At the heart of this site is a phenylalanine on the target, sitting between two glycines in a loop. It offers a binder a broad, greasy, aromatic surface, with neighbors that present backbone more than side chain. The target is a nuclear transport factor 2 family protein from Streptomyces, and the binder is a nanobody. Every structure and every binding outcome described here was computed; none was measured.

Target sequence: MNIQEIAETWVDAYNRQDTERYHALYSDNPEVIADRFGIRIRGKQANRELISTYLAVLPDGRMTVKSLIPGDHLVAMEVDFVGTVAPGFGKLPGLPDPGQRFSAELCVVLEFHDGLICRERDYSDLPH

Starting nanobody, the first template: QVKLEESGGGSVQAGGSLRLSCAASGHIPGIVSWGWFRQVPGKEREGVARIDALGIMIWYADSVRDRFTISQDNAKNTVYLQMNSLKLEDTAIYYCTLLLQEPGGRAKFYDVWGQGTQVTVSS

Predicted structure:
């Protein structure tokens, strides 16, 4: 698969909540940065824990790709994200109360090395 | 199944400190988050604190913010609650909870609860 097809697979795996397929797209020591939440992690196990947290907080979370901009070693995507905040976490910073709908516009940049995601940068326009 | 055991409860004078621990045992699948709840008899159970597996999403109830600190040691499958500057209104049964992801990596989650530990604050 080329990197555009891998980025599309990344979205599909998230939307299907197929975490094994999702993680198979990453290198052995990926970096994931979501600066709005102060998230900067490294390693496949840390990334497994991060995606599990996202899916637990927003179990019906769904990404819709609005545009996809391929480069030589990266893919940038504009993504609409929607979901419903699950109970059990209480009030989380940057999210509405449990049971309420959440939506955001995201820019996701996936960087590739040897056909695997080595770095992910997530930018968001989260409501306050 | 996964079992939780709280410890560290007891009696303390107002202004004092206690540290609660909660250890998980059994076959533990993917840990998502740890939480602490408390219940005064005759009242509804209320959330106190929660921490995700990475330690980056941390929540506290307003009544305990700046006095309580949740932390974890996932290598030991243990969560802690450091309770400082204790007040009479902190008297309750404290429960730990563990949110787990079912094996297979699908978005199926479930809670496990401890049996509770009594904290009593006196003047």
């Amino acid at each position: 698969m080329n990197i555009q097809e891998i980025a599309e697979t990344w979205v599909d795996a998230y939307n299907r909540q197929d975490t094994e397929r999702y993680h198979a797209l990453y290198s052995d020591n990926p970096e994931v940065i979501a600066d709005r939440f102060g998230i900067r992690i490294r390693g496949k196990q840390a990334n497994r824990e991060l995606i599990s947290t996202y899916l637990a907080v927003l179990p019906d979370g769904r990404m819709t790709v609005k545009s996809l901009i391929p480069g030589d070693h990266l893919v940038a995507m504009e993504v609409d994200f929607v979901g419903t905040v699950a109970p059990g976490f209480g009030k989380l910073p940057g999210l509405p109360d449990p049971g309420q709908r959440f939506s955001a516009e995201l820019c996701v940049v996936l960087e590739f090395h040897d056909g695997l995601i080595c770095r992910e940068r997530d930018y968001s326009d989260l409501p306050h | 199944q996964v079992k939780l055991e709280e410890s560290g409860g007891g009696s303390v004078q107002a202004g004092g400190s206690l540290r609660l621990s909660c250890a998980a045992s059994g076959h533990i699948p993917g840990i998502v988050s740890w939480g602490w709840f408390r219940q005064v008899p005759g009242k509804e159970r209320e959330g106190v604190a929660r921490i995700d597996a990475l330690g980056i999403m941390i929540w506290y109830a307003d009544s305990v913010r700046d006095r309580f600190t949740i932390s974890q040691d996932n290598a030991k499958n243990t969560v802690y609650l450091q309770m400082n500057s204790l007040k009479l209104e902190d008297t309750a049964i404290y429960y730990c909870t563990l949110l787990l992801q079912e094996p297979g990596g699908r978005a199926k989650f479930y809670d496990v609860w401890g049996q509770g530990t009594q904290v009593t604050v006196s003047s």

Residues are numbered sequentially along each chain as shown. The target's phenylalanine is F89. In the starting model the nanobody's R50 lies against it and its side chain hydrogen-bonds to the backbone of G88, while L99 also rests on F89. W59 covers the adjoining G90, K91 and L92. On the target's helices, L54 sits over A46, E49 and L50, V32 and M57 meet the stretch around T53, and F109 covers L55 and A56. I56 reaches the strand residue I39. Each trial below changed two binder residues and was compared with the template of the moment.

### Trial 1: R50E/G105D

R50 held the G88 backbone and F89, and the backbone of G105 hydrogen-bonded to the target's T19. The edit put an acid at both positions. Computed binding went down, and the template stayed. Neither new side chain could be placed reliably. Reversing the charge at 50 probably cost the arginine's contacts, but the effect of G105D cannot be separated.

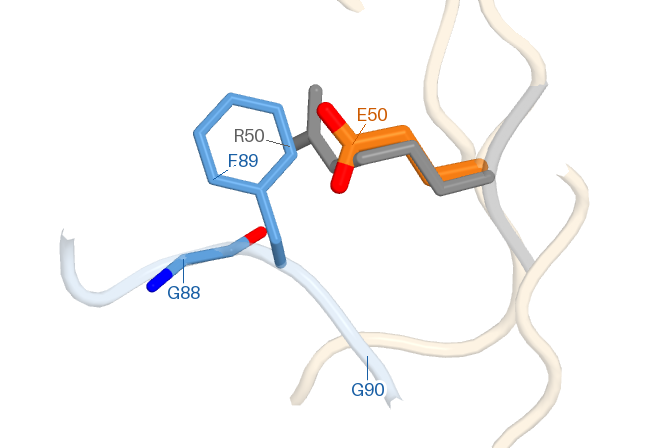
R50E on the binder, old side chain gray and new one orange, near target residues G88, F89 and G90 in blue. In every panel, a dashed line is a polar contact in that particular model; the text follows the consensus of the predictions, so the two can differ.

### Trial 2: R50T/W59I

This edit shortened R50, with its G88 and F89 contacts, and replaced W59, which covered G90, K91 and L92 and hydrogen-bonded to the K91 backbone. The pair was computed to be unfavorable, so the template was kept. The new contacts are uncertain. Both replacements are smaller, and isoleucine has no side-chain group for a hydrogen bond, which may account for the loss.

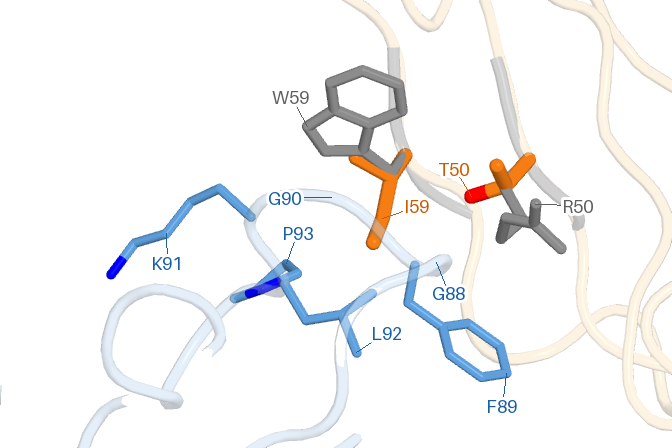
W59I and R50T laid onto the earlier design's pose, with target residues G88 to P93.

### Trial 3: D52R/L54W

D52 only grazed the target's T53, whereas L54 was settled over A46, E49 and L50. The edit brought in two much larger side chains. Again the template survived: computed binding went down. No dependable position emerged for R52 or W54. Tryptophan may simply be too bulky where leucine fitted, though the arginine could share the blame.

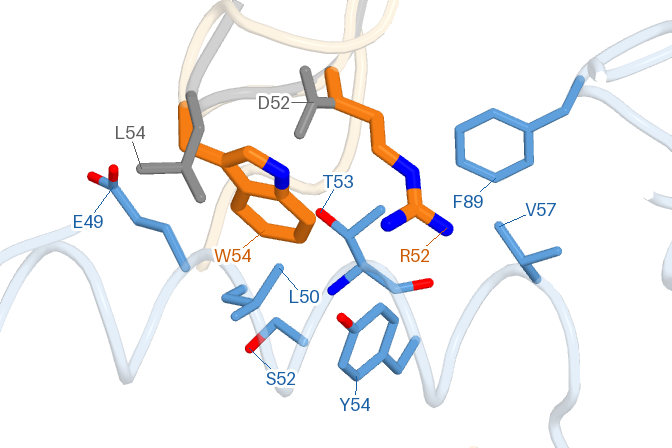
L54W and D52R laid onto the earlier design's pose, beside target residues E49, L50, S52, T53, Y54, V57 and F89.

### Trial 4: R50V/F109N

R50 kept its G88 and F89 contacts in the template, and F109 covered L55 and A56. The edit made the first residue hydrophobic and the second polar. It was computed to be unfavorable and was not carried forward. The model left both new side chains unresolved. Asparagine is a poor chemical match for leucine and alanine, a likely but unisolated part of the result.

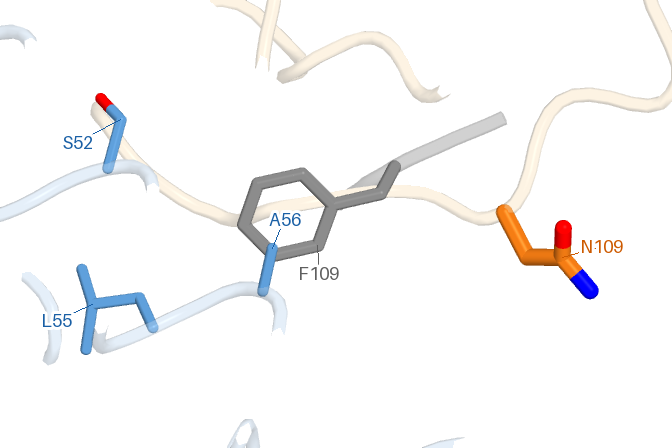
F109N laid onto the earlier design's pose, with target residues S52, L55 and A56.

### Trial 5: S33F/I56L

S33 made only slight contact with F89, and I56 rested on I39. The edit placed an aromatic ring at 33 and exchanged one hydrophobic residue for another at 56. Computed binding went up by a large margin, and the double variant became the template. F33 now met T53, V57 and F89, while L56 lightly touched G38, I39 and L50. The new hydrophobic contact at 33 is the likelier source of the gain, though the two edits were never tested apart.

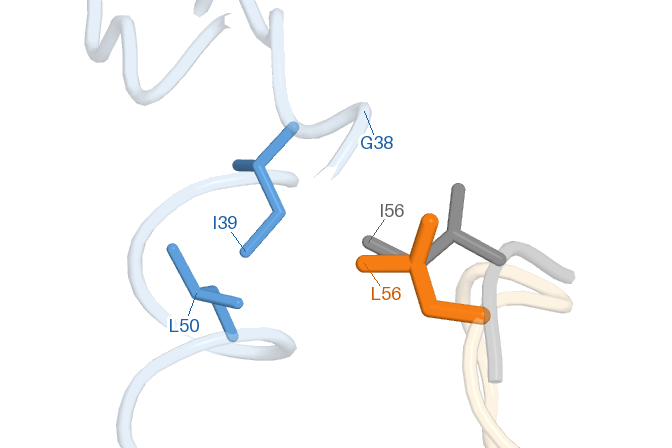
I56L on the binder, near target residues G38, I39 and L50.

### Trial 6: I31R/E102R

I31 brushed against the target's E49, and E102 had no lasting target contact. The edit made both positions positively charged. Computed binding went up, and this variant became the template. R31 formed a salt bridge with E49; R102 still touched nothing steadily, and the backbone hydrogen bond between G105 and T19 disappeared. Pairing opposite charges at E49 probably helped, while any share due to E102R is unknown.

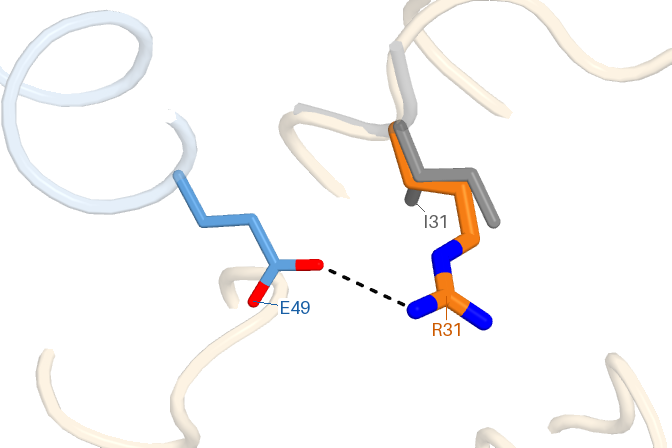
I31R on the binder, facing target residue E49.

### Trial 7: D52F/L54G

By now D52 rested on T53, and L54 still covered A46, E49 and L50. The edit added a ring at 52 and removed the side chain at 54. Computed binding went down, leaving the template in place. F52 reached T53, V57, F89 and L92, but G54 had no steady contact, F33 lost T53 and V57, and M57 lost T53. R31, V32 and R50 each picked up a contact. The new ring seems to have taken over surface that F33 was already using, while the helix lost its leucine.

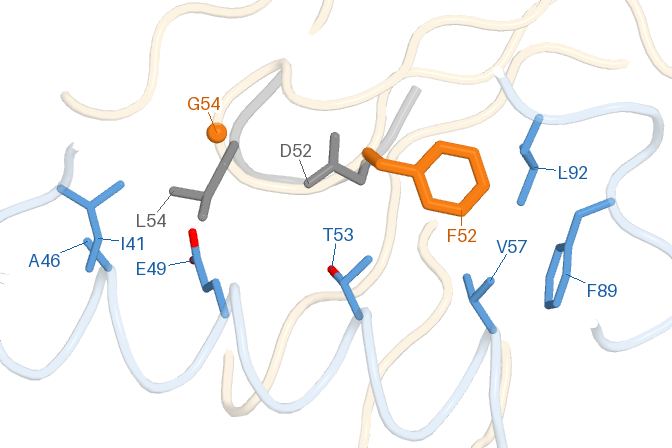
D52F and L54G among target residues I41, A46, E49, T53, V57, F89 and L92.

### Trial 8: P29G/M57F

P29 had no steady target contact, and M57 sat against T53 and L92. The edit gave position 29 a glycine and position 57 an aromatic ring. It was computed to be favorable and became the template. F57 covered T53, Y54, L92 and L95, though F33 no longer met T53. The wider hydrophobic contact at 57 is a plausible reason; P29G cannot be ruled in or out.

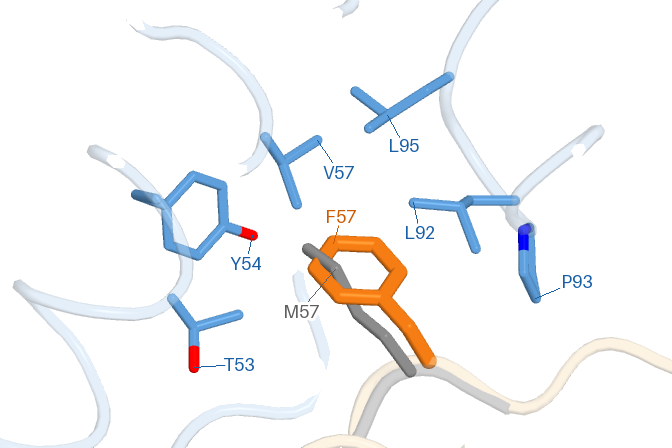
M57F on the binder, with target residues T53, Y54, V57, L92, P93 and L95.

### Trial 9: I58A/F109L

I58 skimmed P93, and F109 covered S52, L55 and A56. The edit trimmed both side chains. Computed binding went down by a large margin, so the template held. A58 had no steady contact and L109 kept only A56. F57 lost Y54 and L95, and W59 lost K91, against small gains at R31 and F33. Leucine is hydrophobic but lacks the ring, which may be why it covered less at 109.

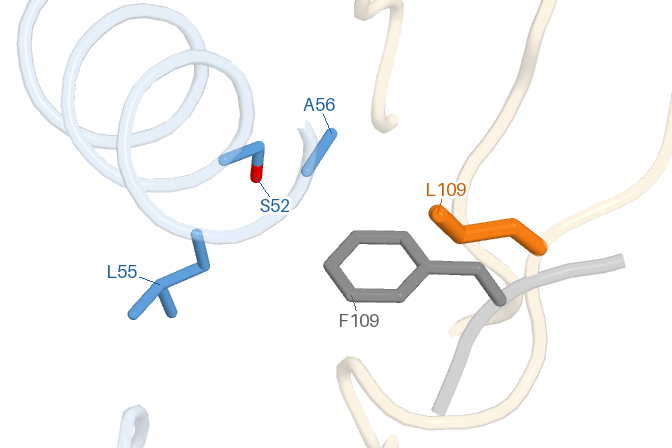
F109L on the binder, against target residues S52, L55 and A56.

### Trial 10: F33L/W59S

F33 lay on V57 and F89, and W59 on G90 and K91. The edit removed both aromatic rings. Computed binding went down, and the template did not change. L33 kept F89 alone. S59 hydrogen-bonded to the G90 backbone and touched only that residue. R50 lost its bond to the G88 backbone, L99 lost F89, and F57 lost L95. One polar bond probably did not repay the lost aromatic surface.

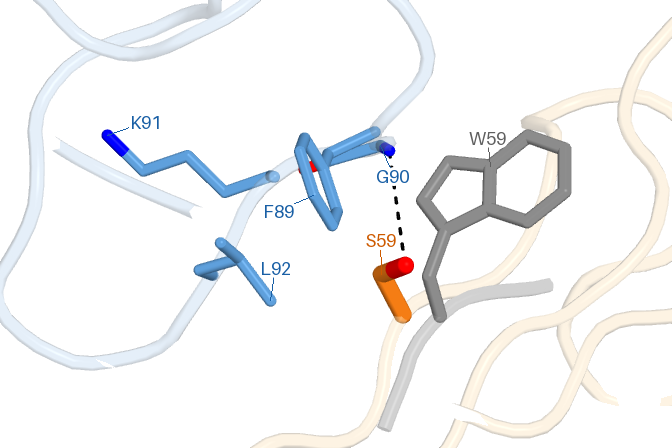
W59S on the binder, near target residues F89, G90, K91 and L92.

### Trial 11: F33S/L54I

F33 still covered V57 and F89, and L54 still covered A46, E49 and L50. The edit made 33 small and polar and changed only the shape of the side chain at 54. This was computed to be strongly unfavorable, and the template remained. Neither residue had a trustworthy placement. Serine offers little to hydrophobic V57 and F89, but how much L54I added is open.

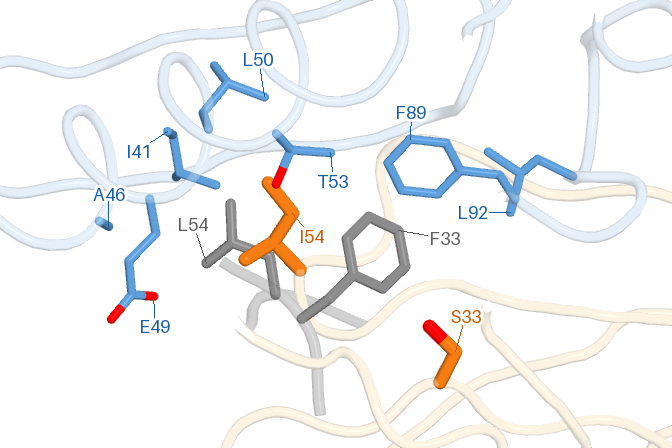
L54I and F33S among target residues I41, A46, E49, L50, T53, F89 and L92.

### Trial 12: D52S/I58K

D52 rested on T53, and I58 just reached P93. The edit removed a negative charge at 52 and introduced a positive one at 58. Computed binding fell a long way, and the template was retained. S52 and K58 made only slight contact with the same two residues. F57 lost L92 and L95, and Q101 lost its hydrogen bond to T19, while F33 regained T53. The contacts at the edited positions do not explain so large a drop.

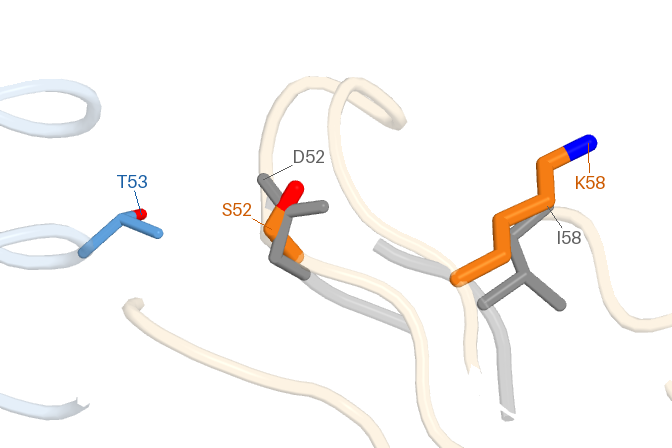
D52S and I58K on the binder, with target residue T53.

### Trial 13: D52K/L56S

D52 touched T53, and L56 had settled on I39. The edit reversed the charge at 52 and made 56 polar. Computed binding went down sharply, so nothing was carried forward. The model gave no clear account of either new side chain. Serine is probably a weak partner for isoleucine, but the lysine may matter as much.

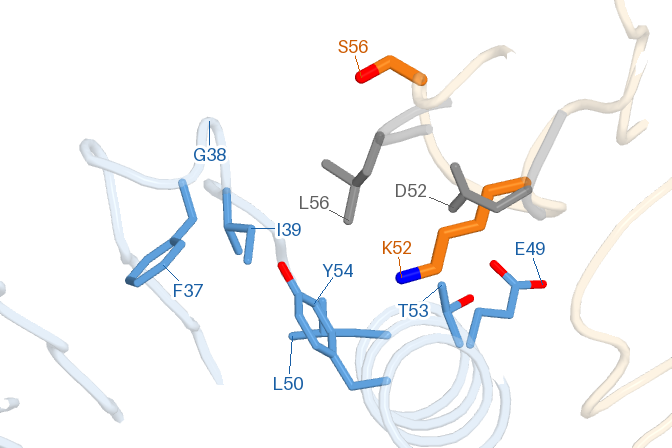
L56S and D52K laid onto the earlier design's pose, with target residues F37, G38, I39, E49, L50, T53 and Y54.

### Trial 14: L54N/I58L

L54 covered A46, E49 and L50, and I58 skimmed P93. The edit made 54 polar and kept 58 hydrophobic. Computed binding was essentially unchanged, and the template stayed. N54 hydrogen-bonded to the A46 backbone, L58 touched P93 as lightly as before, and R31 made added contact with E49. The new hydrogen bond may have offset the leucine's lost packing.

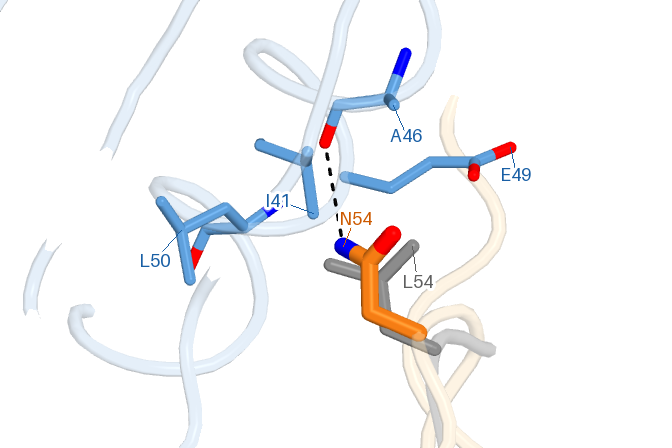
L54N on the binder, near target residues I41, A46, E49 and L50.

### Trial 15: F33W/F57N

F33 met V57 and F89; F57 spanned T53, Y54, L92 and L95. The edit enlarged the first ring and replaced the second with a polar side chain. Computed binding went down by a wide margin, and the template was kept. W33 held only F89, N57 held only L92, and Q101 lost T19. Asparagine probably suits this largely hydrophobic patch poorly, though the tryptophan also covered less.

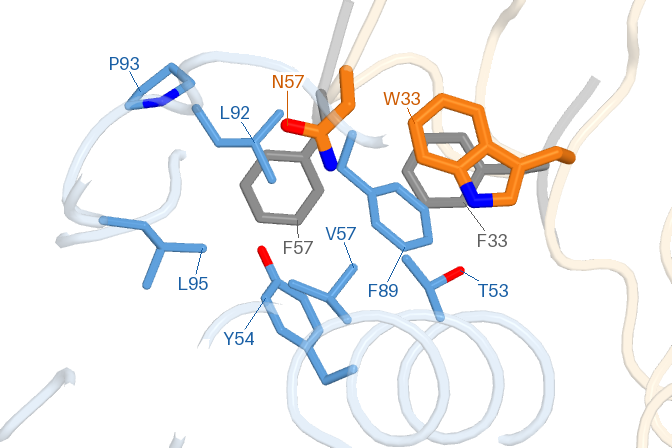
F57N and F33W among target residues T53, Y54, V57, F89, L92, P93 and L95.

### Trial 16: F33S/Q101L

F33 covered V57 and F89, and Q101 hydrogen-bonded to T19 and S52. The edit put a polar residue in the hydrophobic spot and a hydrophobic one in the polar spot. It was computed to be heavily unfavorable, so the template stood. The new contacts could not be resolved. Leucine's side chain cannot hydrogen-bond, so both changes plausibly hurt.

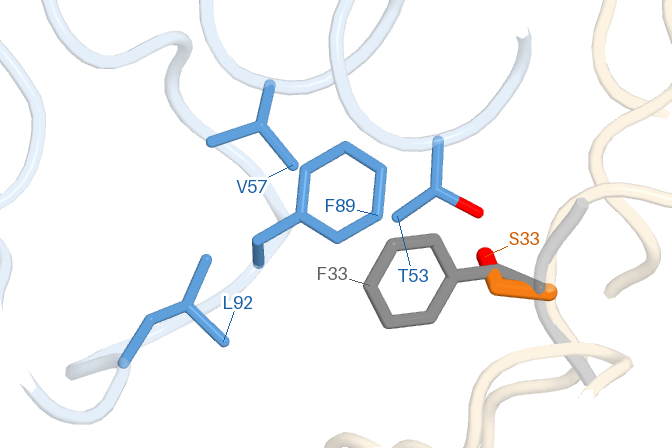
F33S on the binder, with target residues T53, V57, F89 and L92.

### Trial 17: F33L/L54A

F33 lay on V57 and F89, L54 on A46, E49 and L50. The edit shrank both while keeping them hydrophobic. Computed binding went down greatly, and the template was unchanged. L33 kept F89 but not V57, A54 only grazed E49 and L50, and F57 lost L95; L56 gained L50. Lost hydrophobic surface is the likely cause, shared between the edits in unknown proportion.

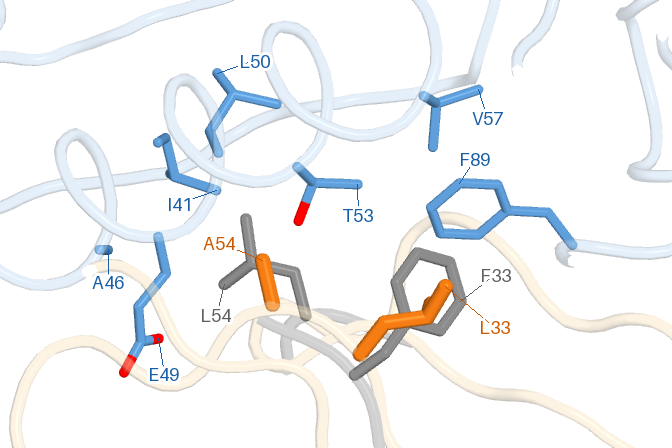
F33L and L54A among target residues I41, A46, E49, L50, T53, V57 and F89.

### Trial 18: L99Y/F109W

L99 rested on F89, and F109 on S52, L55 and A56. The edit placed a larger aromatic residue at each position. Computed binding went down by a large margin, and the template was not replaced. Y99 still met F89, and W109 kept L55 and A56 but lost S52. F57 lost Y54, while R31, L56 and A107 gained contacts. This tally does not account for the size of the drop.

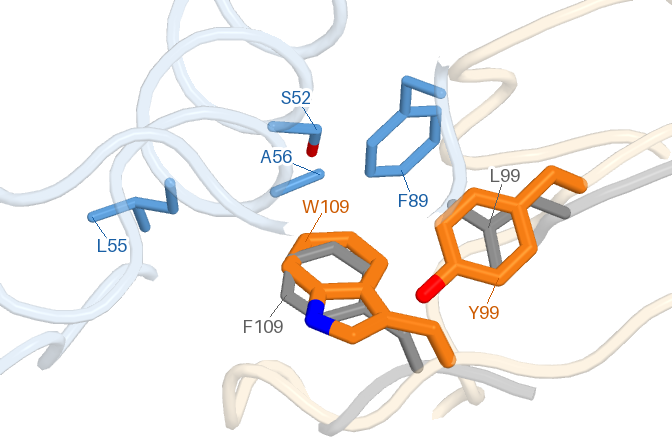
F109W and L99Y on the binder, with target residues S52, L55, A56 and F89.

### The final design

The best design overall was the template set in trial 8. It carries S33F, I56L, I31R, E102R, P29G and M57F, and its computed binding is far stronger than the starting nanobody's.

Final nanobody: QVKLEESGGGSVQAGGSLRLSCAASGHIGGRVFWGWFRQVPGKEREGVARIDALGLFIWYADSVRDRFTISQDNAKNTVYLQMNSLKLEDTAIYYCTLLLQRPGGRAKFYDVWGQGTQVTVSS

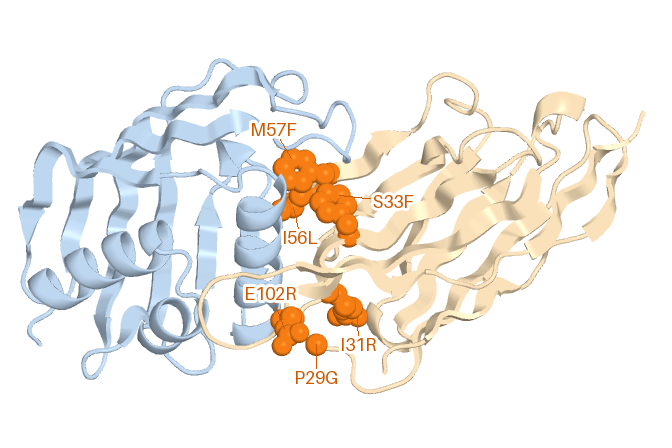
The whole final complex, target pale blue and binder pale orange, with side chains that differ from the start shown as orange spheres.

### What this target wants from a binder

The predictions favor aromatic side chains at 33 and 57, set against the hydrophobic ground formed by V57, F89, L92 and L95 and the neighboring T53 and Y54. At 33, phenylalanine is the choice to keep: serine, leucine and tryptophan all appeared in weaker pairs. At 57, phenylalanine came in with a gain, and asparagine with a large loss.

Around F89, they favor a long, positively charged arginine at 50, since glutamate, threonine and valine all accompanied losses. They also favor tryptophan at 59 over isoleucine or serine, and leucine at 99 over tyrosine. Over L55 and A56, phenylalanine at 109 outdid asparagine, leucine and tryptophan, so neither hydrophobicity nor a ring was enough by itself.

On the helix, E49 appears to welcome a positive charge from 31. Leucine at 54 is a sound default; asparagine was tolerated beside I58L, while glycine, alanine, isoleucine and tryptophan came with losses. Position 56 is best kept hydrophobic for I39, and glutamine at 101 for its hydrogen bonds to T19 and S52. Aspartate at 52 is worth leaving alone: arginine, lysine, serine and phenylalanine all fared worse, perhaps because none keeps its negative charge.

Every edit was tested in a pair, so these preferences are strongest where several different partners agree, as at 33, 50, 52 and 109. The evidence is thin at 58, 99, 101 and 105, and the separate effects of P29G and E102R remain unknown. What the predictions most consistently advise against is shrinking the aromatic residues, putting polar groups over hydrophobic ground, and giving up the arginine at 50.